Target, a four-helix bundle copper-binding protein from Bacteroidota: MKNEATEKAILACLSCMRACNWCASECIRMANADHVGCVEKCLDCAAICTMCAEFLSRDSSFGKPVMVLCAEICTACAEECEKHAHHHEHCRICAEACRACAEACRA

Starting antibody Fv, heavy and light variable domains: VH: QVQLQESGAELVRPGASVKLSCKASGYTSTDYITNWVKQRPGQGLEWIGNIGLSDGETNYNQKFKDKATLTVDKSSNTAYIQLSSPTSEDSAVYYCTRYYKPREYWGQGTTLTVSA VL: DIQLTQSPALMSASPGEKVTMTCSASSSVVFMYWYQQKPRSSPKPWIYLTTLLNSGVPARFSGSGSGTSYSLTISSMEAEDAATYYCQQRDQPPQTFGGGTKLELK

Folding the sequences together gives this model.
């Protein structure tokens, strides 16, 4: 049975993976060059969050190193999405998910 | 510790413009998007709009676009909502909310009563 | 505008009972948010991003759902859980709230 902190981190990673894929898709459909950085960060963040959730679900011995990297990538993604958050809800919601995931991974 | 302090309860006559405030304290972030939410008894919660403290840019719920004007004073970290030509339909509790990563904060609410 | 319909509008539960309330959206949303409100208090952020508990929220609470159908569940009712719960979507402006579910202690 996983403790509450591990379960919270898994849920945050899954929400972040979903939010980042949604945000990347919305940014691509906008076809706005100002959002290319957001697409890149969101795709990286979705990938690491998926891996983090998998490793934590299996209690992998590499779970802690992956959580450290996940927190760093999520923070960078959040900072990029926050540049657009006031005008685009998908960016604001993605930044929220990335910040929640980073916090959970650093706990 | 982030706190949102809203102005005190207001009793106004119909048509007398009113301005409510929401002051944030306890942090020095530059990321200040303030949302305003209206709550009438028995009618639930309605999002009025939001405003960015750093740029003053607004997004309004179309329902409130002719009723509410959102402004900010960056130097005092205060957001404002001004209600034009209040009627009894505007009697409600008005909340401000801010997202300060990764947390959402709500003010205590300001009760506005528009008298006959 | 996306309408959120909460069911039931009013319910009661005895201590220890499992409680489930729903929020239906008129069109698909990506995430749902939930608030708890007690009399004479502001709404408190309770569940965000559909499944994540806000700080201080007891582990007996959970959120679930996707698309147009979302739920808040209390695994074992406690007296302090009596309150009104609101759902909210933020995907598509204007942000909208459900009409609320009032949960009473039986």
């Amino acid at each position: 049975m996983k403790n509450e902190a591990t379960e919270k981190a898994i849920l945050a990673c899954l929400s972040c993976m979903r939010a980042c894929n949604w945000c990347a898709s919305e940014c691509i459909r906008m076809a706005n060059a100002d959002h290319v950085g957001c697409v890149e960060k969101c795709l990286d963040c979705a990938a690491i969050c998926t891996m983090c959730a998998e490793f934590l679900s299996r209690d992998s011995s590499f779970g802690k190193p992956v959580m450290v990297l996940c927190a760093e990538i999520c923070t960078a993604c959040a900072e990029e999405c926050e540049k657009h958050a006031h005008h685009h809800e998908h960016c604001r919601i993605c930044a929220e998910a990335c910040r929640a995931c980073a916090e959970a991974c650093r706990a | 510790q982030v706190q949102l302090q809203e102005s005190g309860a207001e009793l106004v006559r119909p048509g007398a413009s009113v301005k409510l405030s929401c002051k944030a304290s306890g942090y020095t972030s530059t990321d200040y998007i303030t949302n305003w939410v209206k709550q009438r008894p028995g009618q639930g919660l309605e999002w009025i709009g939001n405003i960015g403290l750093s740029d003053g840019e607004t997004n309004y719920n179309q329902k409130f676009k002719d009723k509410a004007t959102l402004t900010v004073d960056k130097s005092s970290n205060t957001a404002y909502i001004q209600l034009s030509s209040p009627t009894s339909e505007d009697s409600a509790v008005y909340y401000c909310t801010r997202y300060y990563k990764p947390r959402e904060y709500w003010g205590q609410g300001t009760t506005l009563t528009v008298s006959a | 505008d996306i309408q959120l319909t909460q069911s039931p509008a009013l319910m009661s539960a005895s201590p220890g009972e499992k409680v489930t309330m729903t929020c239906s959206a008129s069109s698909s949303v990506v995430f749902m948010y939930w608030y708890q409100q007690k009399p004479r208090s502001s709404p408190k952020p309770w569940i965000y991003l559909t499944t994540l508990l806000n700080s201080g929220v007891p582990a007996r609470f959970s959120g679930s759902g996707s698309g147009t159908s979302y739920s808040l569940t209390i695994s074992s009712m406690e007296a302090e859980d009596a309150a009104t719960y609101y759902c909210q979507q933020r995907d598509q402006p204007p942000q909208t709230f459900g009409g609320g579910t009032k949960l009473e202690l039986k």

The site spans helical target residues around Ala12 to Trp22 and Glu89 to Glu103, plus a loop bearing His86 and His87. Antibody residues are marked heavy or light and numbered sequentially along each chain; unmarked residues are the target's. All structures and binding effects here come from computation, not measurement.

Q: Heavy Gly52 hydrogen-bonds through its backbone to His86, light Val30 meets Arg18 and Trp22, and light Leu49 rests on Glu96 and Ala97. Does changing heavy glycine 52 to serine, light valine 30 to glutamate and light leucine 49 to tyrosine impair binding?

A: Yes, predicted binding is severely impaired. The mutant has no reliable pose, so its contacts cannot explain the loss.

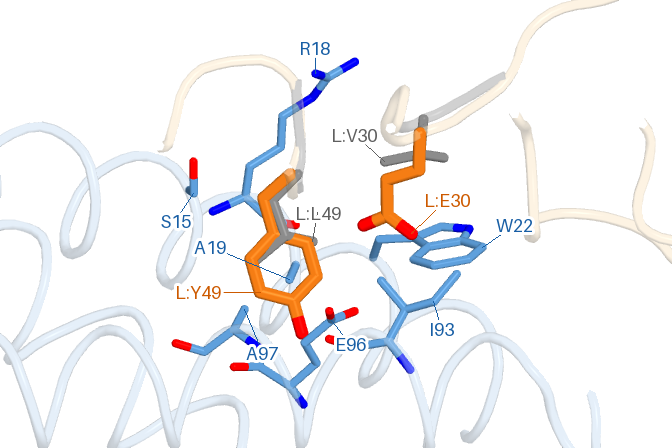
Light leucine 49 to tyrosine and valine 30 to glutamate, overlaid on the earlier pose near Arg18, Trp22 and Glu96, with old side chains gray, new ones orange and target residues blue. The close-ups each come from a single predicted structure, whose polar contacts are dashed; some don't hold up in repeat predictions, and the text doesn't count them.

Q: Heavy Glu57 hydrogen-bonds to His86 and His87, heavy Lys101 pairs with Glu82 beside Arg99, and light Val30 lies against Trp22. Is binding preserved with heavy glutamate 57 to aspartate, heavy lysine 101 to alanine and light valine 30 to tyrosine?

A: Preserved and improved, the prediction says, and this becomes the working design. Heavy Asp57 keeps the bonds and nestles against His87, while light Tyr30 offers Trp22 an aromatic partner. Heavy Ala101 surrenders the salt bridge but removes a positive charge near Arg99, which may help.

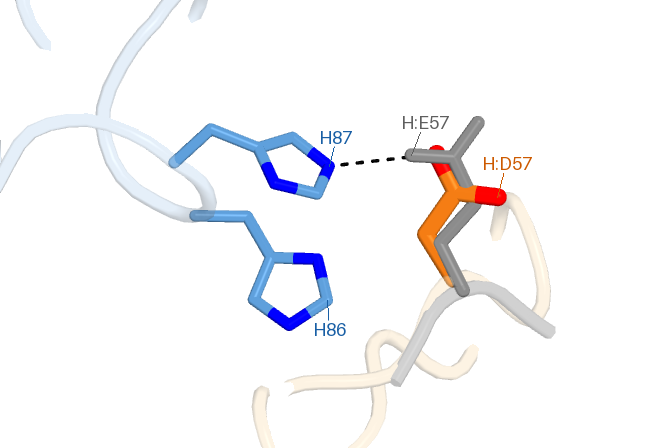
Heavy glutamate 57 to aspartate, with His86 and His87.

Q: Heavy Ile51 grazes His86, and light Tyr33 hydrogen-bonds to Glu96. Do heavy isoleucine 51 to lysine and light tyrosine 33 to phenylalanine do anything to binding?

A: Yes, they greatly weaken it in the model. Heavy Lys51 finds no lasting partner, and light Phe33 only brushes Glu96. Removing the hydroxyl that served this carboxylate is a plausible cause.

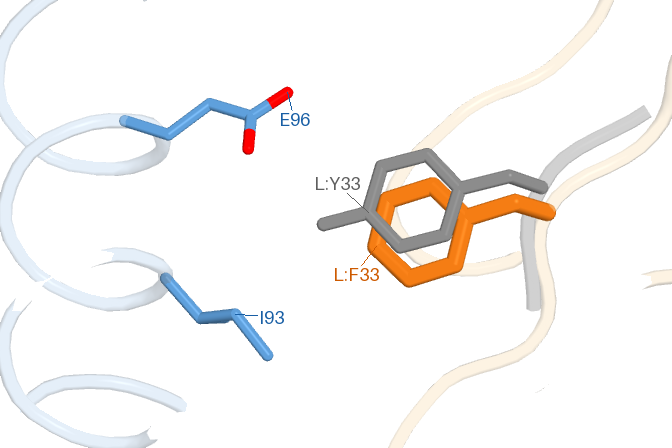
Light tyrosine 33 to phenylalanine, with Ile93 and Glu96.

Q: Heavy Asp57 and heavy Asn59 hydrogen-bond to the histidine loop, and light Asp91 touches Trp22. How do heavy aspartate 57 to proline, heavy asparagine 59 to alanine and light aspartate 91 to tryptophan look for binding?

A: Poor; predicted binding deteriorates sharply. Light Trp91 still meets Trp22, but both heavy positions let go, and light Arg90 loses its salt bridge to Glu96. The missing polar links probably contribute.

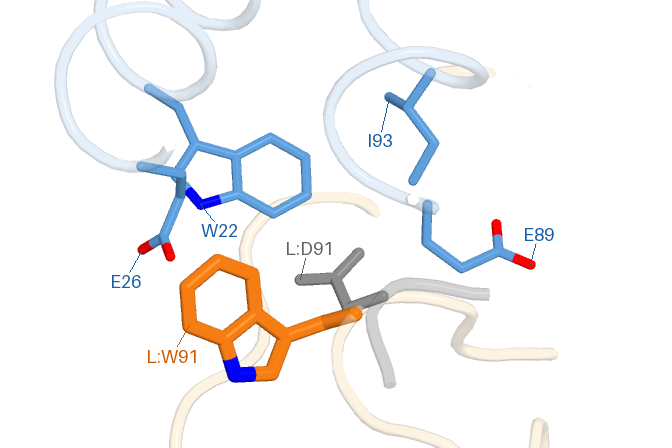
Light aspartate 91 to tryptophan, with Trp22, Glu89 and Ile93.

Q: Heavy Asn59 bonds to the His86 backbone, and light Leu52 covers Leu11 and Ala12. Does changing heavy asparagine 59 to threonine and light leucine 52 to arginine impair binding?

A: Yes, by a large predicted margin. Heavy Thr59, perhaps too short, loses the bond, and light Arg52 puts charge against a nonpolar patch. Despite new contacts elsewhere, the bridge from light Arg90 to Glu96 breaks again.

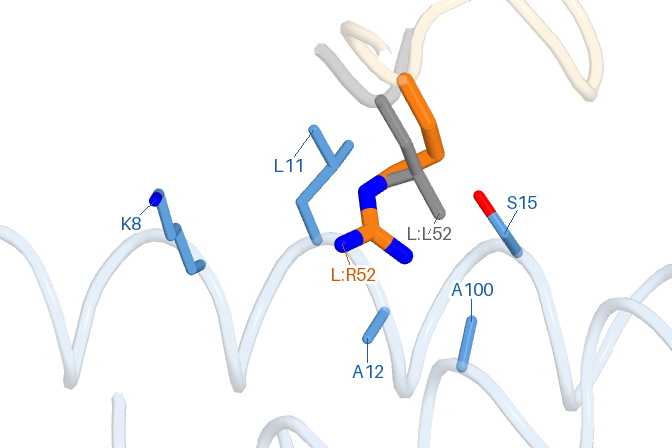
Light leucine 52 to arginine, with Lys8, Leu11 and Ala12.

Q: Heavy Pro102 rests on Arg99 and Ala100, heavy Arg103 pairs with Glu103, and light Tyr30 meets Arg18 and Trp22. Is binding preserved with heavy proline 102 to histidine, heavy arginine 103 to threonine and light tyrosine 30 to glutamine?

A: Yes, essentially preserved in the model, though the working design stays. Heavy Thr103 disengages, but heavy His102 hydrogen-bonds to Glu103, possibly compensating. Light Gln30 retains both partners.

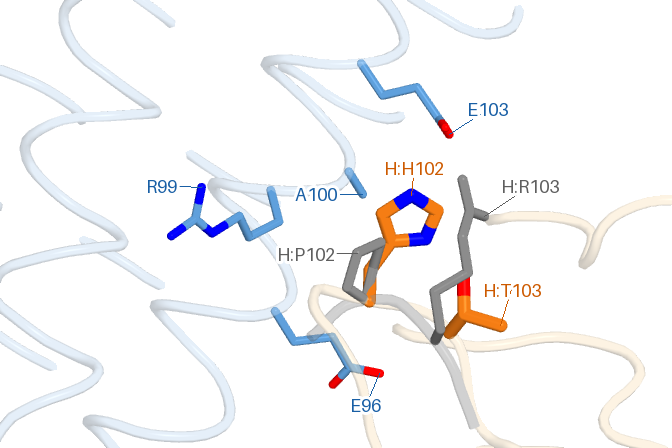
Heavy proline 102 to histidine and arginine 103 to threonine, with Arg99, Ala100 and Glu103.

Q: Heavy Ile51 skims His86, light Leu49 lies on Glu96 and Ala97, and light Leu52 on Leu11 and Ala12. Do heavy isoleucine 51 to leucine, light leucine 49 to phenylalanine and light leucine 52 to histidine affect binding?

A: Yes, they weaken predicted binding drastically, leaving no trustworthy pose. Rings may fit poorly where the leucines meet the helices, but that is conjecture.

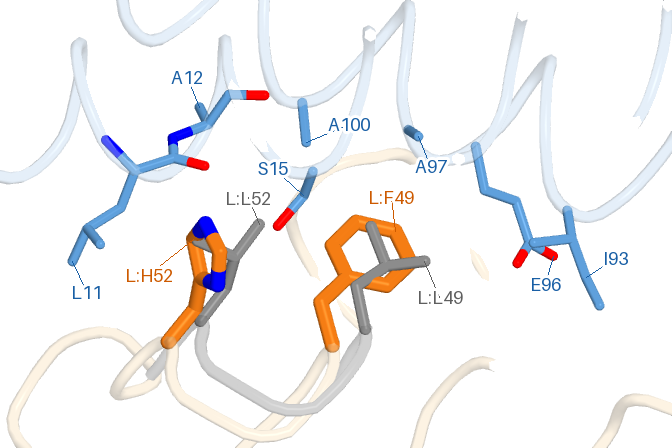
Light leucine 49 to phenylalanine and leucine 52 to histidine, with Leu11, Ala12, Glu96 and Ala97.

Q: Heavy Asp57 engages both loop histidines, and heavy Tyr99 leans on Glu96. How do heavy aspartate 57 to glycine and heavy tyrosine 99 to isoleucine look?

A: Unremarkable, with predicted binding about unchanged and neither substitution kept. Heavy Ile99 merely grazes Arg92. Heavy Gly57 releases His87 but keeps the backbone bond to His86, suggesting this side chain is dispensable.

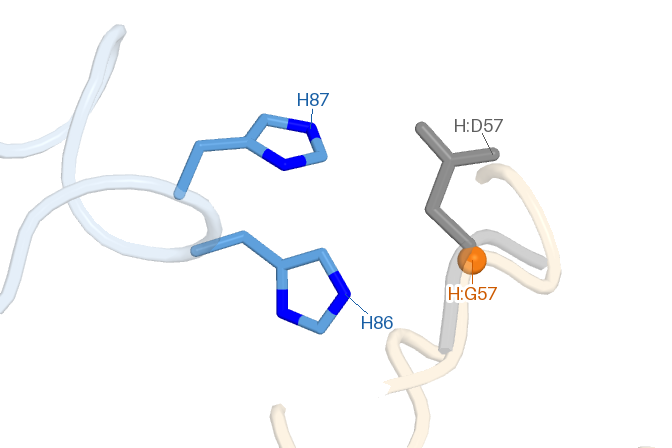
Heavy aspartate 57 to glycine, with His86 and His87.

Q: Heavy Pro102 touches Arg99 and Ala100, heavy Arg103 pairs with Glu103, and light Arg90 bonds to Arg92 and Glu96. Does changing heavy proline 102 to tyrosine, heavy arginine 103 to lysine and light arginine 90 to leucine impair binding?

A: Yes, modelled binding falls steeply. Heavy Tyr102 takes over Glu103 from heavy Lys103, resembling an exchange tolerated earlier. Suspicion therefore falls on light Leu90, which cannot balance the charge of Glu96.

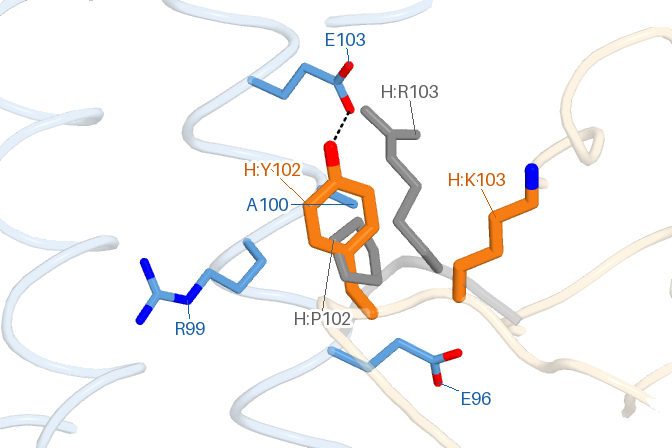
Heavy proline 102 to tyrosine and arginine 103 to lysine, with Glu96, Arg99 and Glu103.

Q: Light Tyr48 lies against Glu96 and Ala100, and light Pro93 against Glu89. Is binding preserved with light tyrosine 48 to lysine and light proline 93 to lysine?

A: Yes, it is predicted to hold about level, and the working design stands. Light Lys93 gains a salt bridge to Glu89, perhaps offsetting the looser contact of light Lys48.

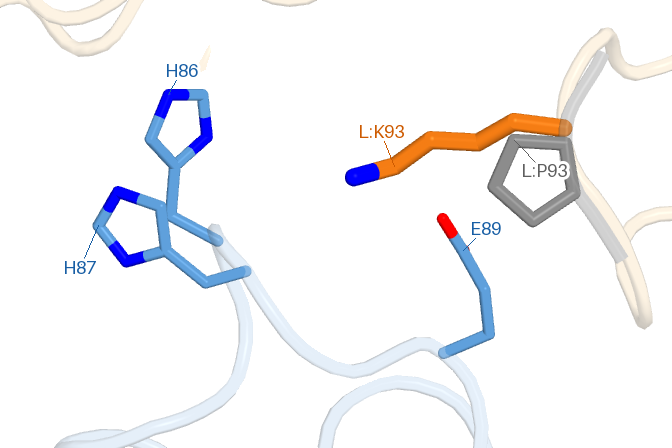
Light proline 93 to lysine, with His87 and Glu89.

Q: Heavy Gly52 makes a backbone bond to His86, and light Gln95 just reaches Arg92. Do heavy glycine 52 to tyrosine and light glutamine 95 to tyrosine do anything to binding?

A: Yes, they strengthen predicted binding, and both enter the working design. Heavy Tyr52 lies against His86, which gains a bond from heavy Asp55 as heavy Asp57 loosens. Light Tyr95 hydrogen-bonds to Glu89. Ring packing, hydroxyl reach or both could explain the gain.

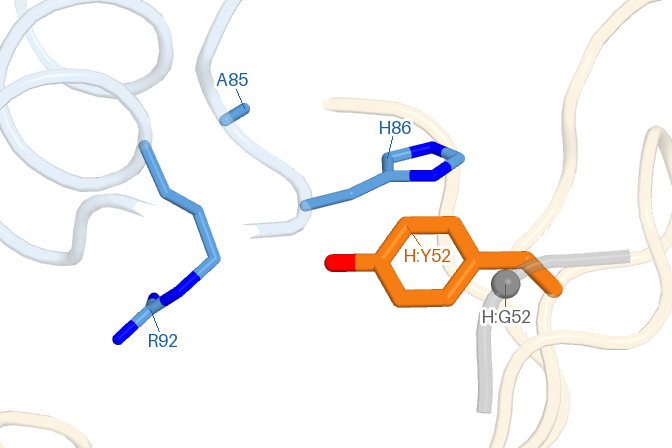
Heavy glycine 52 to tyrosine, with Ala85, His86 and Arg92.

Q: Heavy Ala101 touches Glu96 and Arg99, light Leu49 covers Glu96 and Ala97, and light Tyr95 bonds to Glu89. How do heavy alanine 101 to aspartate, light leucine 49 to isoleucine and light tyrosine 95 to phenylalanine look?

A: Poor; computed binding deteriorates greatly. Light Phe95 rests on Arg92 without the Glu89 bond, and light Ile49 loses Ala97. Heavy Asp101 hardly reaches Arg99 and may be repelled by Glu96.

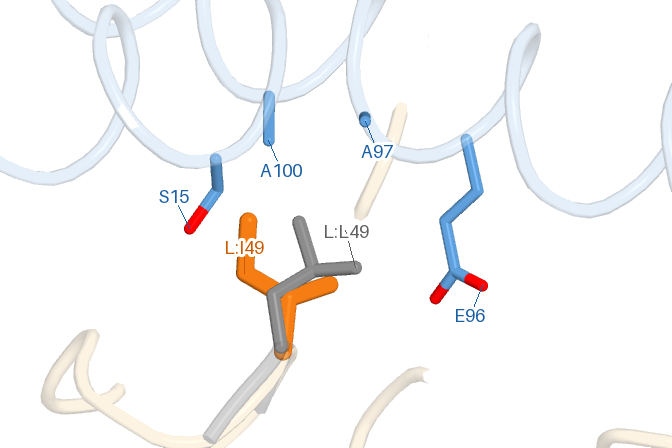
Light leucine 49 to isoleucine, with Glu96 and Ala97.

Q: Heavy Ser54 brushes His86, and light Phe31 sits among Ser15, Ala19, Ile93 and Ala97. Does changing heavy serine 54 to arginine and light phenylalanine 31 to tyrosine impair binding?

A: Yes, predicted binding is impaired. Heavy Arg54 makes no stable contact. Light Tyr31 bonds to the Ser15 backbone but loses Ala97, so a hydroxyl may suit this largely nonpolar surface badly.

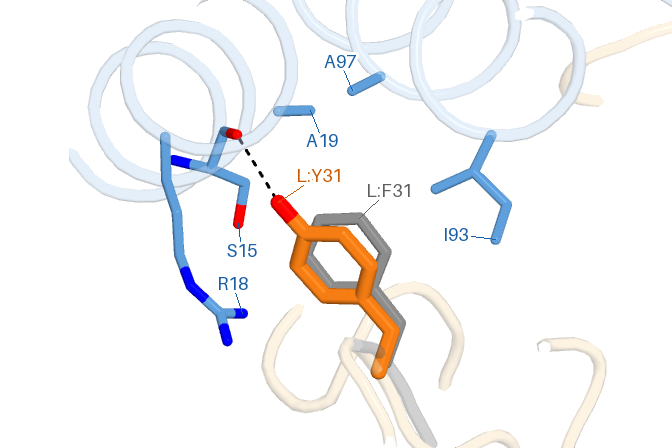
Light phenylalanine 31 to tyrosine, with Ser15, Ala19, Ile93 and Ala97.

Q: Light Tyr33 bonds to Glu96, light Tyr48 now bonds to Lys8, and light Leu52 touches Lys8, Leu11 and Ala12. Is binding preserved with light tyrosine 33 to leucine, light tyrosine 48 to phenylalanine and light leucine 52 to phenylalanine?

A: No, predicted binding is heavily reduced, and no dependable pose emerges. The lost hydroxyls or added bulk could be responsible.

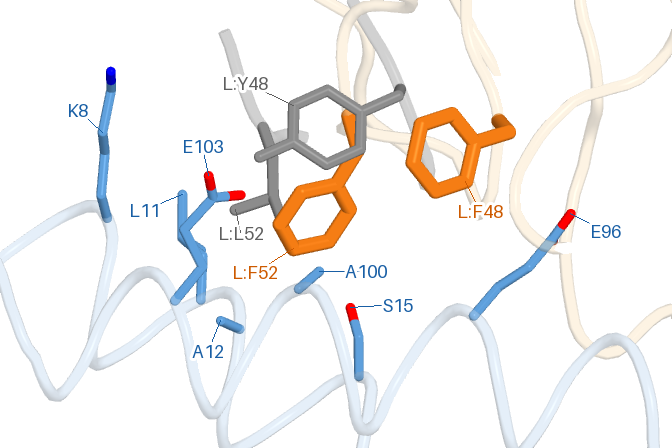
Light leucine 52 and tyrosine 48, each to phenylalanine, with Lys8, Leu11, Ala12 and Glu96.

Q: Heavy Ser54 skims His86, heavy Asp55 bonds to it, and light Leu52 covers the Leu11 patch. Do heavy serine 54 to threonine, heavy aspartate 55 to histidine and light leucine 52 to glutamine affect binding?

A: Yes, they weaken it in the model. Heavy Thr54 disengages, and heavy His55 touches His86 without bonding. Light Gln52 bonds to Lys8 but abandons Leu11, possibly a poor trade.

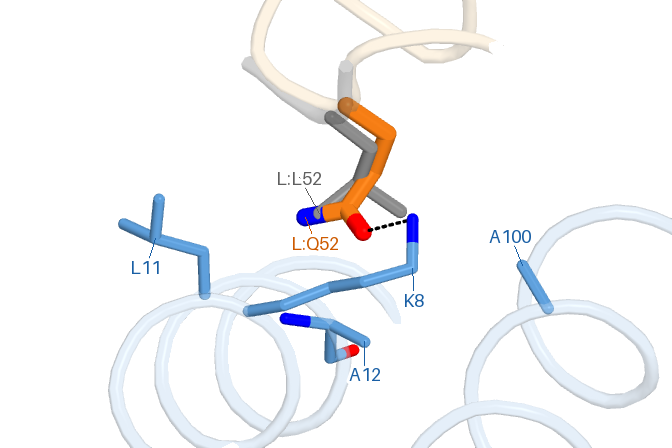
Light leucine 52 to glutamine, with Lys8, Leu11 and Ala12.

Q: Heavy Asp55 bonds to His86, and light Arg90 to Arg92 and Glu96. How do heavy aspartate 55 to histidine and light arginine 90 to isoleucine look?

A: Poor; predicted binding drops far. Heavy His55 scarcely meets His86, and light Ile90 rests on Arg92 and Ile93. The previous mutant shares the histidine and suffers less, which suggests the lost Glu96 salt bridge matters.

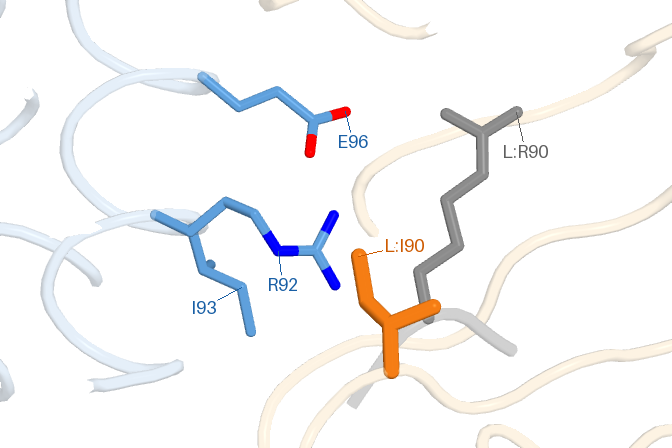
Light arginine 90 to isoleucine, with Arg92, Ile93 and Glu96.

Q: Light Leu49 covers Glu96 and Ala97, and light Asp91 grazes Glu89, Arg92 and Ile93. Does changing light leucine 49 to phenylalanine and light aspartate 91 to isoleucine impair binding?

A: Yes, modelled binding declines. Light Phe49 keeps its partners and light Ile91 settles on Trp22 and Ile93, but heavy Tyr99 loses its bond to Glu96 and heavy Pro102 leaves Arg99. The substitutions may nudge the interface out of register.

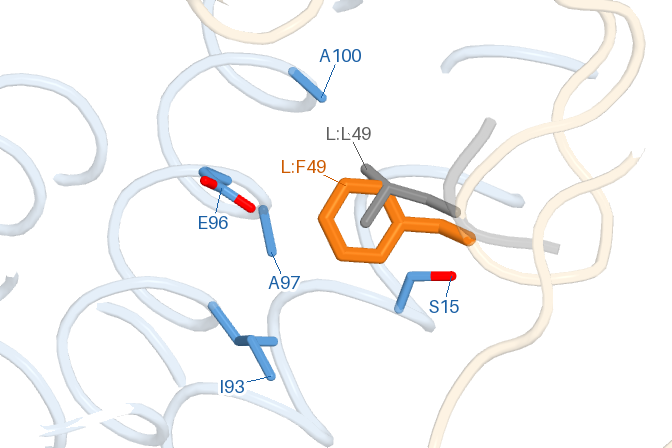
Light leucine 49 to phenylalanine, with Glu96, Ala97 and Ala100.

The best design carries heavy Tyr52, Asp57 and Ala101 with light Tyr30 and Tyr95. It has a confidently modelled interface and is predicted to bind far better than the start.

Final sequence: VH: QVQLQESGAELVRPGASVKLSCKASGYTSTDYITNWVKQRPGQGLEWIGNIYLSDGDTNYNQKFKDKATLTVDKSSNTAYIQLSSPTSEDSAVYYCTRYYAPREYWGQGTTLTVSA VL: DIQLTQSPALMSASPGEKVTMTCSASSSVYFMYWYQQKPRSSPKPWIYLTTLLNSGVPARFSGSGSGTSYSLTISSMEAEDAATYYCQQRDQPPYTFGGGTKLELK

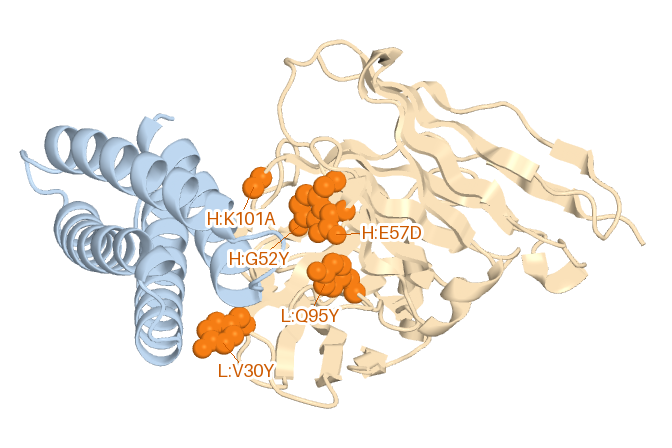
The final complex, with the target pale blue, the antibody pale orange and side chains changed from the start as orange spheres.

Because substitutions come in groups, each position's role is inferred. The predictions favor surrounding Glu96 with a positive charge at light 90 and tyrosine hydroxyls, especially light Tyr33. They favor nonpolar cover on the helices: light Phe31 over Ala19 and Ile93, light Leu49 over Ala97, and light Leu52 over Leu11 and Ala12. His86 appears to want an aromatic neighbour and hydrogen-bond partners, such as heavy Tyr52 and Asp55, and Glu89 a donor such as light Tyr95. A small, neutral heavy 101 seems to suit Arg99, while heavy 57, 102 and 103 and light 30 allow some variety. The predictions disfavor stripping Glu96 of its polar partners, adding polarity over the nonpolar patches, and replacing the leucines at light 49 and 52.